Student: How can a nanobody grip a surface that mixes water-loving carboxylates with oily aromatic rings? The target is a polymerase beta nucleotidyltransferase domain-containing protein from the Bacteroidota/Chlorobiota group.

Target: MTEIIKNSIRKITSLCEKLKVEKLWIFGSATNSSFSADSDVDFLVSFENLKPEDYAENYFLLAENLEEILGRDVDLVTVNSLSNPYFIQSVEESKTLIYDRHNQEILI

Starting nanobody: QLQLVESGGGLVQAGGSLRLSCTASGSTGDAGWFRQGPGKEREFVAYIDSSTGSAYYADSVKGRFTISRDNAKNTLYLQMNSLKSEDTAVYYCAAVEAGELPRPVWGKGTRVTVSS

This is the structural model for those sequences.
């Protein structure tokens, strides 16, 4: 799994900068041995403090461009949409930071 | 799998109106319209926030386009008035599939051509 992200990390980083992403993580099966060639990639995202119209635009464009870059379907969950404590715990247990606007070092 | 089907596109004279529809195969969260003109990147047109019901628009269409939703029919609408040649594009419906793992989904698009 990390190889597909590593091979695309420069494109993902450029995309995150363009779309004003604050932080981007992968989580779920993309972080472990159950990941396969047909698996969807689960992303968790936080955006900078954006106007609602910019937020809407950037959310959909981020998802579309990530699918193009990775050649597979993605799920894109925003930090602000998390409310189920059991789901939050599951995400926290597996999430791996791959982009941070305030620290441009690649973390994978 | 959530599916989105757009309809209502066609040829219209400048200054005219069209109403686009997008029927979803199931319940959706947030939903909106994007468009892609010839030789251009896909751009935002309009969006409804499902939690508040608030609508948001690109500056280029404010006052001319209106987004609305009929949840009973799983249908999203875009009323386009005072059409300009610049509005010529393929219009795409986009929506978030409901659930714990929200997935953005796109329709296949409907063509709108505005002639002078």
């Amino acid at each position: 799994m990390t190889e597909i992200i590593k091979n695309s990390i420069r494109k993902i980083t450029s995309l995150c900068e363009k779309l004003k992403v604050e932080k981007l993580w992968i989580f779920g099966s993309a972080t472990n041995s159950s990941f396969s060639a047909d698996s969807d990639v689960d992303f968790l995202v936080s955006f900078e403090n954006l106007k609602p119209e910019d937020y809407a635009e950037n959310y959909f464009l981020l998802a579309e461009n990530l699918e193009e870059i990775l050649g597979r379907d993605v799920d894109l969950v925003t930090v602000n949409s998390l409310s189920n404590p059991y789901f939050i715990q599951s995400v926290e247990e597996s999430k791996t930071l791959i982009y941070d606007r305030h620290n441009q070092e690649i973390l994978i | 799998q959530l599916q989105l089907v757009e309809s209502g596109g066609g040829l219209v004279q400048a200054g005219g109106s069209l109403r686009l529809s997008c029927t979803a195969s199931g319940s959706t969260g947030d939903a909106g319209w994007f468009r892609q003109g010839p030789g251009k990147e896909r751009e935002f047109v309009a969006y409804i926030d499902s939690s508040t019901g608030s609508a948001y628009y690109a500056d280029s269409v404010k006052g001319r386009f209106t987004i609305s939703r009929d949840n009973a029919k799983n249908t999203l609408y875009l009323q386009m008035n005072s059409l300009k040649s610049e509005d010529t594009a393929v219009y795409y419906c986009a929506a978030v599939e409901a659930g714990e793992l929200p997935r953005p989904v796109w329709g296949k698009g409907t063509r709108v051509t505005v002639s002078s």

Tutor: All structures and binding outcomes here are computed, not measured. Numbering runs sequentially along each chain, without an antibody scheme.

Student: The first round mutates the binder: Y to M at position 47 and L to D at 101. Y47 touches target A56 and F60; L101 touches target F27, D75 and F87. What happens to binding?

Tutor: It likely goes down, and no reliable pose emerges. Aspartate may repel target D75, but either mutation could be responsible.

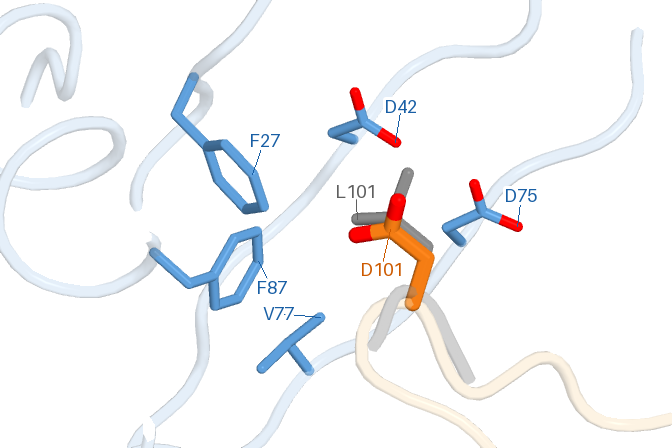
L to D at 101 near target D75 and F87, with the old side chain gray, the new orange and target residues blue. These views use one predicted model apiece and draw its polar contacts as dashes; the text goes by what most predictions agree on, which may be fewer bonds.

Student: Would L to K at position 101 alone, replacing that same leucine, bind better or worse?

Tutor: About the same, by prediction, so the baseline stands. Lysine forms a salt bridge with target D42 but leaves F27, perhaps an even trade.

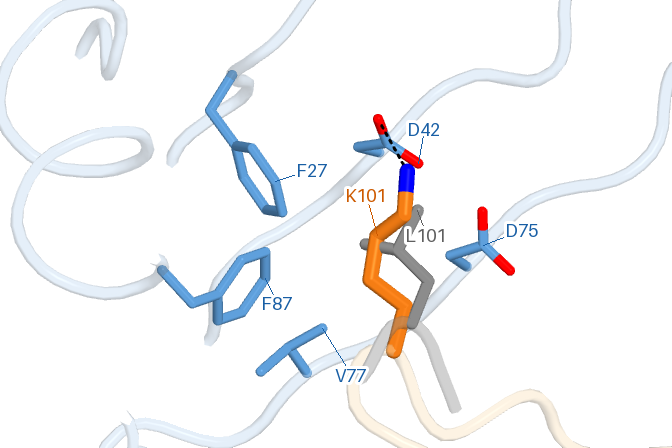
L to K at 101, near target F27 and D42.

Student: Is L to K at position 101 favorable together with P to Q at 102? The proline touches target V77 and hydrogen-bonds to L76, backbone to backbone.

Tutor: Yes, it is predicted favorable, and both enter the baseline. K101 again pairs with target D42, while Q102 keeps the backbone bond and adds a hydrogen bond to target S81. Since lysine alone is neutral, that addition probably explains the gain.

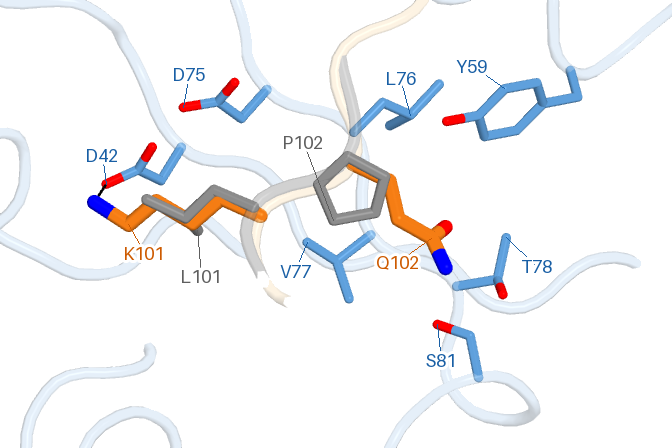
L to K at 101 and P to Q at 102, near target D42, L76 and S81.

Student: K101 contacts target D42, D75 and F87. Does K to H at position 101 make a stronger binder?

Tutor: No, a computed equivalent, so lysine stays. Histidine touches only target F87, and binder E41 loses its bridge to target K18. Neither salt bridge seems essential.

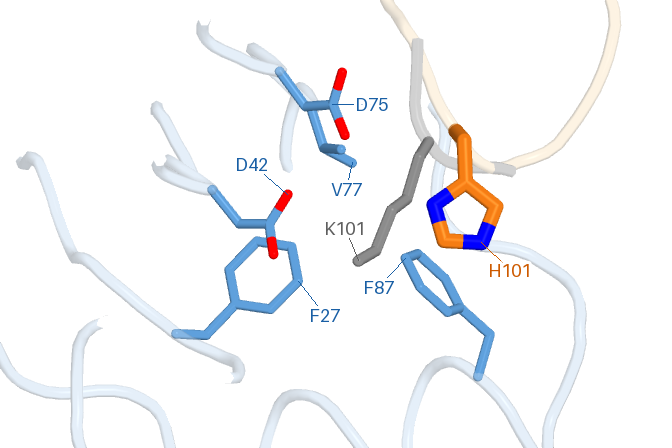
K to H at 101, near target D42 and F87.

Student: Could Y to V at position 56 with A to R at 94 cost some grip? Y56 rests on target P52 and E53, and A94 on target F60.

Tutor: Yes, the predicted grip loosens greatly, with no dependable pose. Arginine may crowd target F60, though losing the tyrosine ring could also matter.

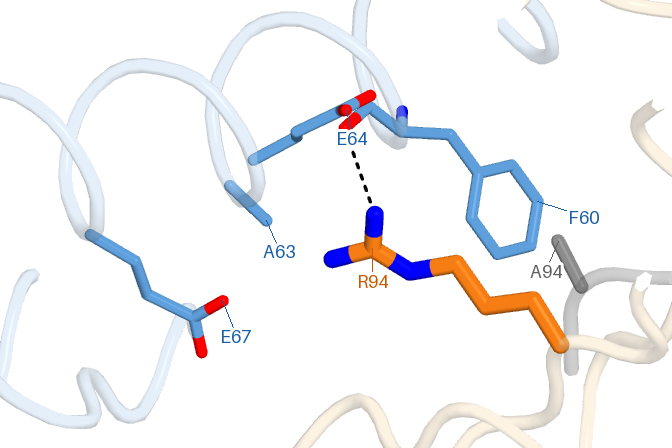
A to R at 94, near target F60 and E64.

Student: Q102 bonds to target L76 and S81. Should Q to I at position 102 bind worse than the baseline?

Tutor: Yes, worse is expected. The backbone bond survives, but the bond to target S81 goes, and binder P104 leaves target L76. Isoleucine's side chain cannot hydrogen-bond, a plausible cause.

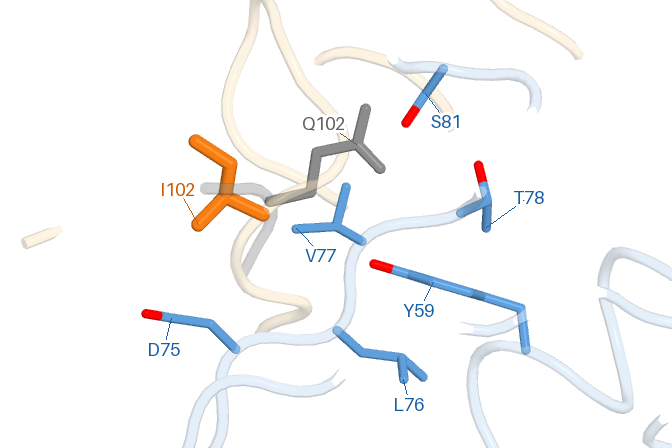
Q to I at 102, near target L76 and S81.

Student: What happens with G to S at position 29, S to K at 51 and P to A at 104? Only the proline has steady contacts: target Y59, F60, A63 and L76.

Tutor: Binding likely goes up, and all three carry forward. K51 hydrogen-bonds to the backbone of target N80, A104 touches only target F60, and S29 has no steady partner. The new bond or a less constrained loop may help, but no mutation is isolated.

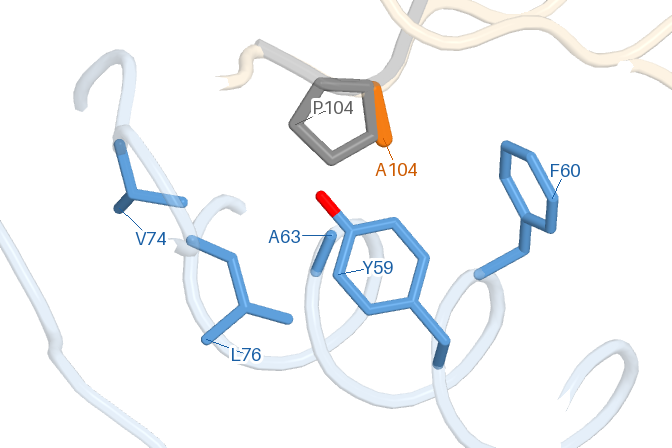
P to A at 104, near target Y59, F60 and A63.

Student: E100 now rests on target F87. Would E to N at position 100 bind better or worse?

Tutor: Neither, by prediction, so glutamate stays. Asparagine also touches target F87, suggesting that the negative charge is dispensable.

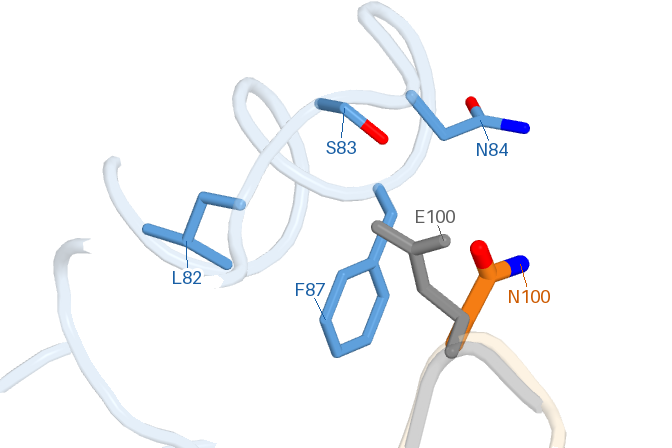
E to N at 100, near target N84 and F87.

Student: Is E to K at position 97 favorable? That glutamate has no lasting target contact.

Tutor: Yes, it is computed to help and joins the baseline. Lysine has no lasting partner either, so contacts don't explain this. Reversing the charge may improve long-range attraction to the acidic surface.

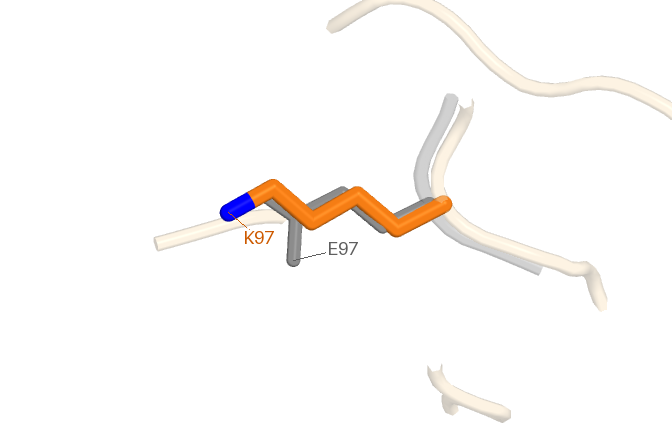
E to K at 97, with no target residue close enough to draw.

Student: Is the binder stronger with S to G at position 29 and Q to P at 102? S29 lacks steady contacts; Q102 now bonds to target S81 and the backbones of L76 and T78.

Tutor: No, it is predicted weaker. Glycine finds no partner, and proline keeps the bond to target L76 and touches V77. Losing the other two bonds is the likelier cause, though this round cannot separate the mutations.

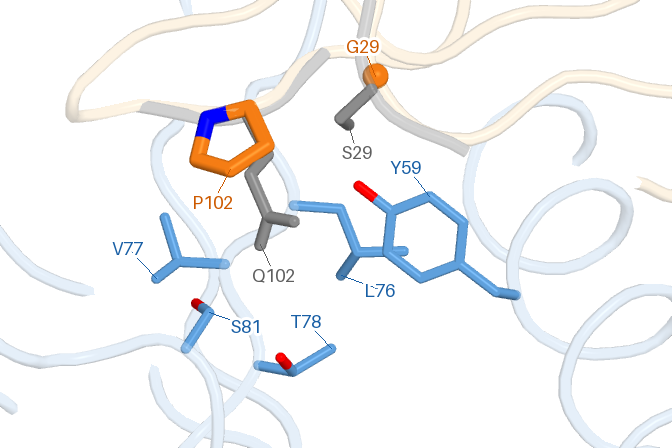
Q to P at 102 and S to G at 29, with target V77, T78 and S81.

Student: Could E to W at position 100 with Q to I at 102 cost grip? E100 now touches target F87 and hydrogen-bonds to N84; Q102 has those same bonds.

Tutor: Yes, the modelled grip loosens sharply. Tryptophan merely touches target N84, and isoleucine keeps only the bond to target L76. Binder K101 and R103 gain contacts with target D75, but R103 loses a bond to target V74. Lost hydrogen bonds may outweigh the gains.

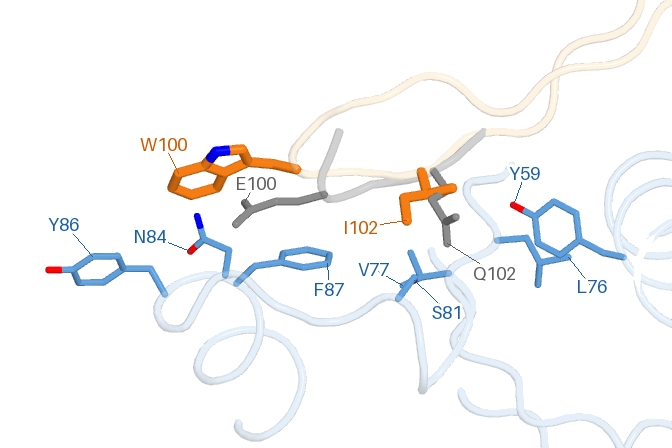
E to W at 100 and Q to I at 102, near target S81, N84 and F87.

Student: Should Y to L at position 47 with R to N at 103 bind worse? Y47 touches target A56; R103 forms salt bridges with target D40, D73 and D75 and bonds to V74's backbone.

Tutor: Yes, far worse in the prediction. Leucine still touches target A56, and asparagine hydrogen-bonds to target V74 and D75, but the bridges vanish. Binder F44, Y56 and Q102 also lose contacts. The aspartate cluster probably needs a positive partner, though leucine may contribute to the drop.

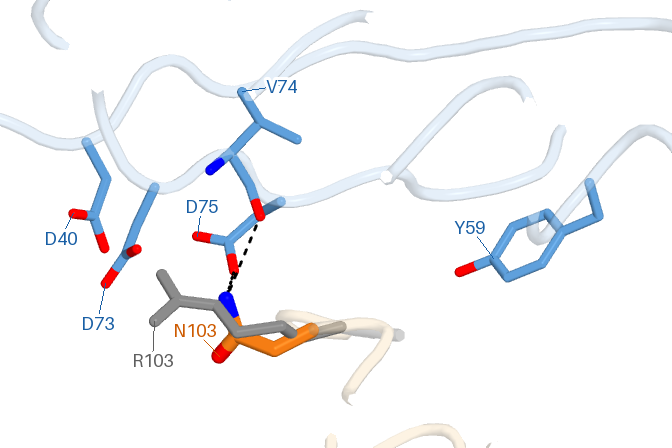
R to N at 103, near target D40, D73 and D75.

Student: What happens with Q to P at position 102 alone, where glutamine bonds to target L76, T78 and S81?

Tutor: Binding likely falls, even with S29 retained. Proline regains target V77, but that apparently cannot replace the bonds to T78 and S81.

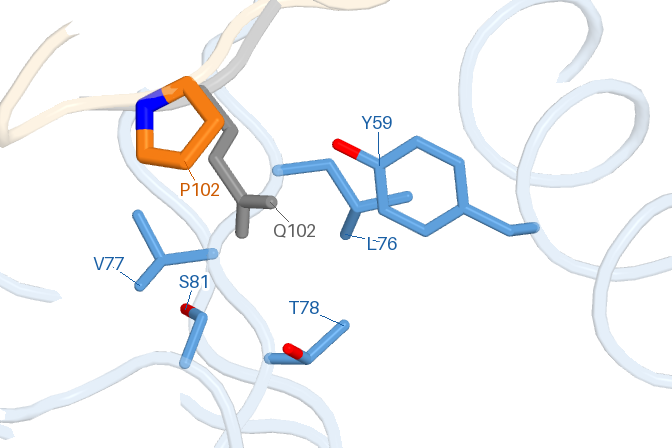
Q to P at 102, near target V77, T78 and S81.

Student: Would E to F at position 100, K to H at 101 and Q to Y at 102 bind better or worse? The old residues' partners include target N84, D42 and S81, respectively.

Tutor: Far worse, as modelled. The rings lie against target N84, D75, V77 and S81, but of their predecessors' polar links only the backbone bond to target L76 remains. Binder K62 gains a bridge to target E53, while binder F44 loses its bond to target E57. Bulk seems a poor substitute for polar pairing.

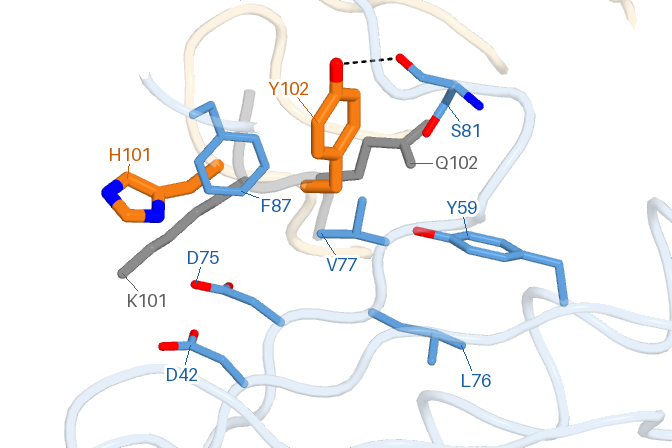
K to H at 101 and Q to Y at 102, near target D42, D75 and S81.

Student: Is T to G at position 52, with V to T at 96 and K to I at 101, favorable? T52 has no steady partner, V96 touches target Y59 and F60, and K101 bridges to target D42.

Tutor: No, it is predicted strongly unfavorable. G52 stays unengaged and T96 keeps valine's contacts. Isoleucine touches target D75 and F87 without the bridge, and binder F44 again loses its bond. Losing that bridge is tolerated in an earlier round, so a hydroxyl against aromatic rings or glycine's flexibility may matter.

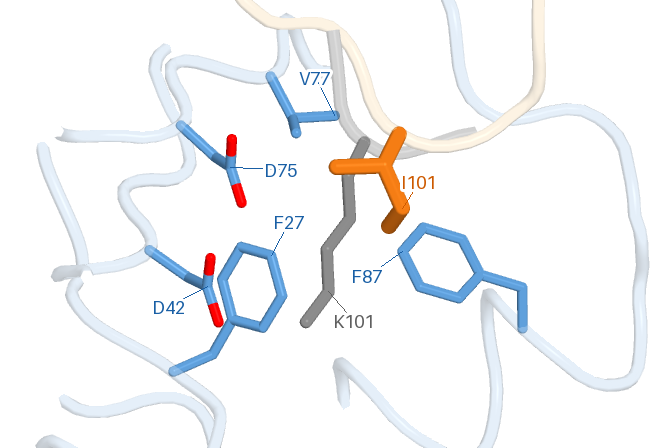
K to I at 101, near target D42, D75 and F87.

Student: Is the binder stronger with V to I at position 96 and A to P at 104? Both old residues touch target F60, and valine also meets Y59.

Tutor: No, it is computed to be weaker. Isoleucine keeps those contacts and proline adds target Y59 and A63, but binder R103 loses its bond to target V74. Extra bulk or stiffness may displace the loop.

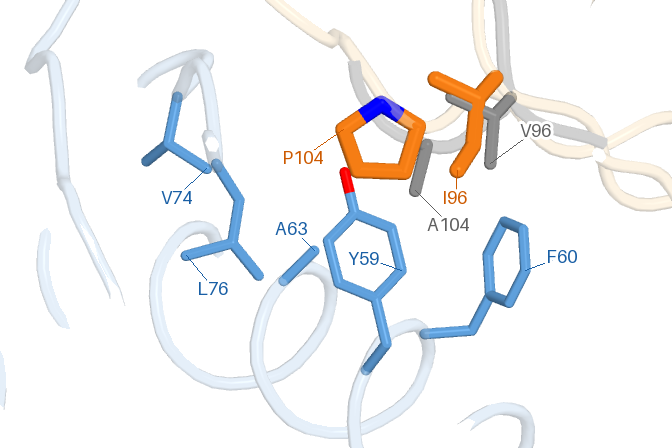
V to I at 96 and A to P at 104, near target Y59, F60 and V74.

Student: Could Y to A at position 47, Y to D at 56 and A to V at 95 cost grip? The tyrosines cover target A56, P52 and E53, while A95 grazes target F60.

Tutor: Yes, the expected grip loosens greatly, leaving no trustworthy pose. Lost aromatic packing or repulsion from target E53 could contribute.

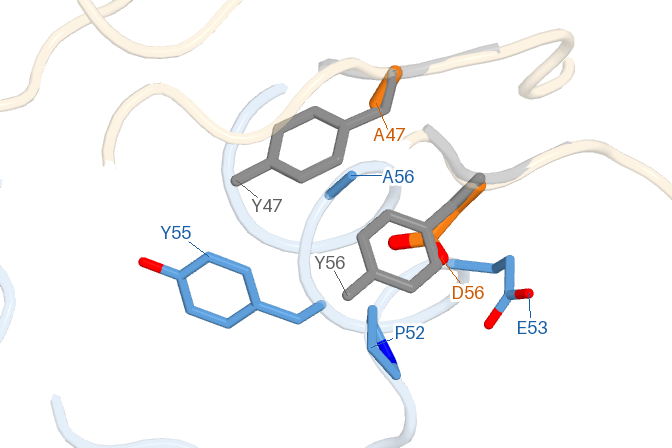
Y to A at 47 and Y to D at 56, laid onto the earlier pose near target P52, E53 and A56.

Student: Which design is best overall?

Tutor: The baseline carrying S29, K51, K97, K101, Q102 and A104. It is predicted to bind far better than the start, with moderate confidence in its interface.

Final nanobody: QLQLVESGGGLVQAGGSLRLSCTASGSTSDAGWFRQGPGKEREFVAYIDSKTGSAYYADSVKGRFTISRDNAKNTLYLQMNSLKSEDTAVYYCAAVKAGEKQRAVWGKGTRVTVSS

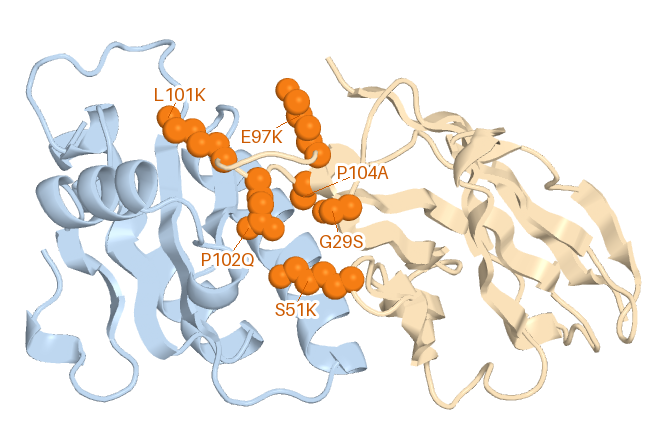
The final complex, target pale blue and binder pale orange, with changed side chains as orange spheres.

Student: What does this target want from a binder?

Tutor: The predictions favor a polar loop beside a hydrophobic patch. Binder Q102 has the clearest support, hydrogen-bonding to target L76, T78 and S81. Positive charge appears useful at binder R103, facing the aspartates, and at K97, from a distance. Position 101 accepts leucine, lysine or histidine, and 100 accepts glutamate or asparagine.

Evidence from combined mutations, which is less certain, favors compact binder A94, V96 and A104 around target F60, binder Y47 and Y56 against the same helix, and binder K51 near target N80. The predictions discourage proline or isoleucine at 102, and combinations that crowd target F60, strip those tyrosines or fill the polar loop with rings.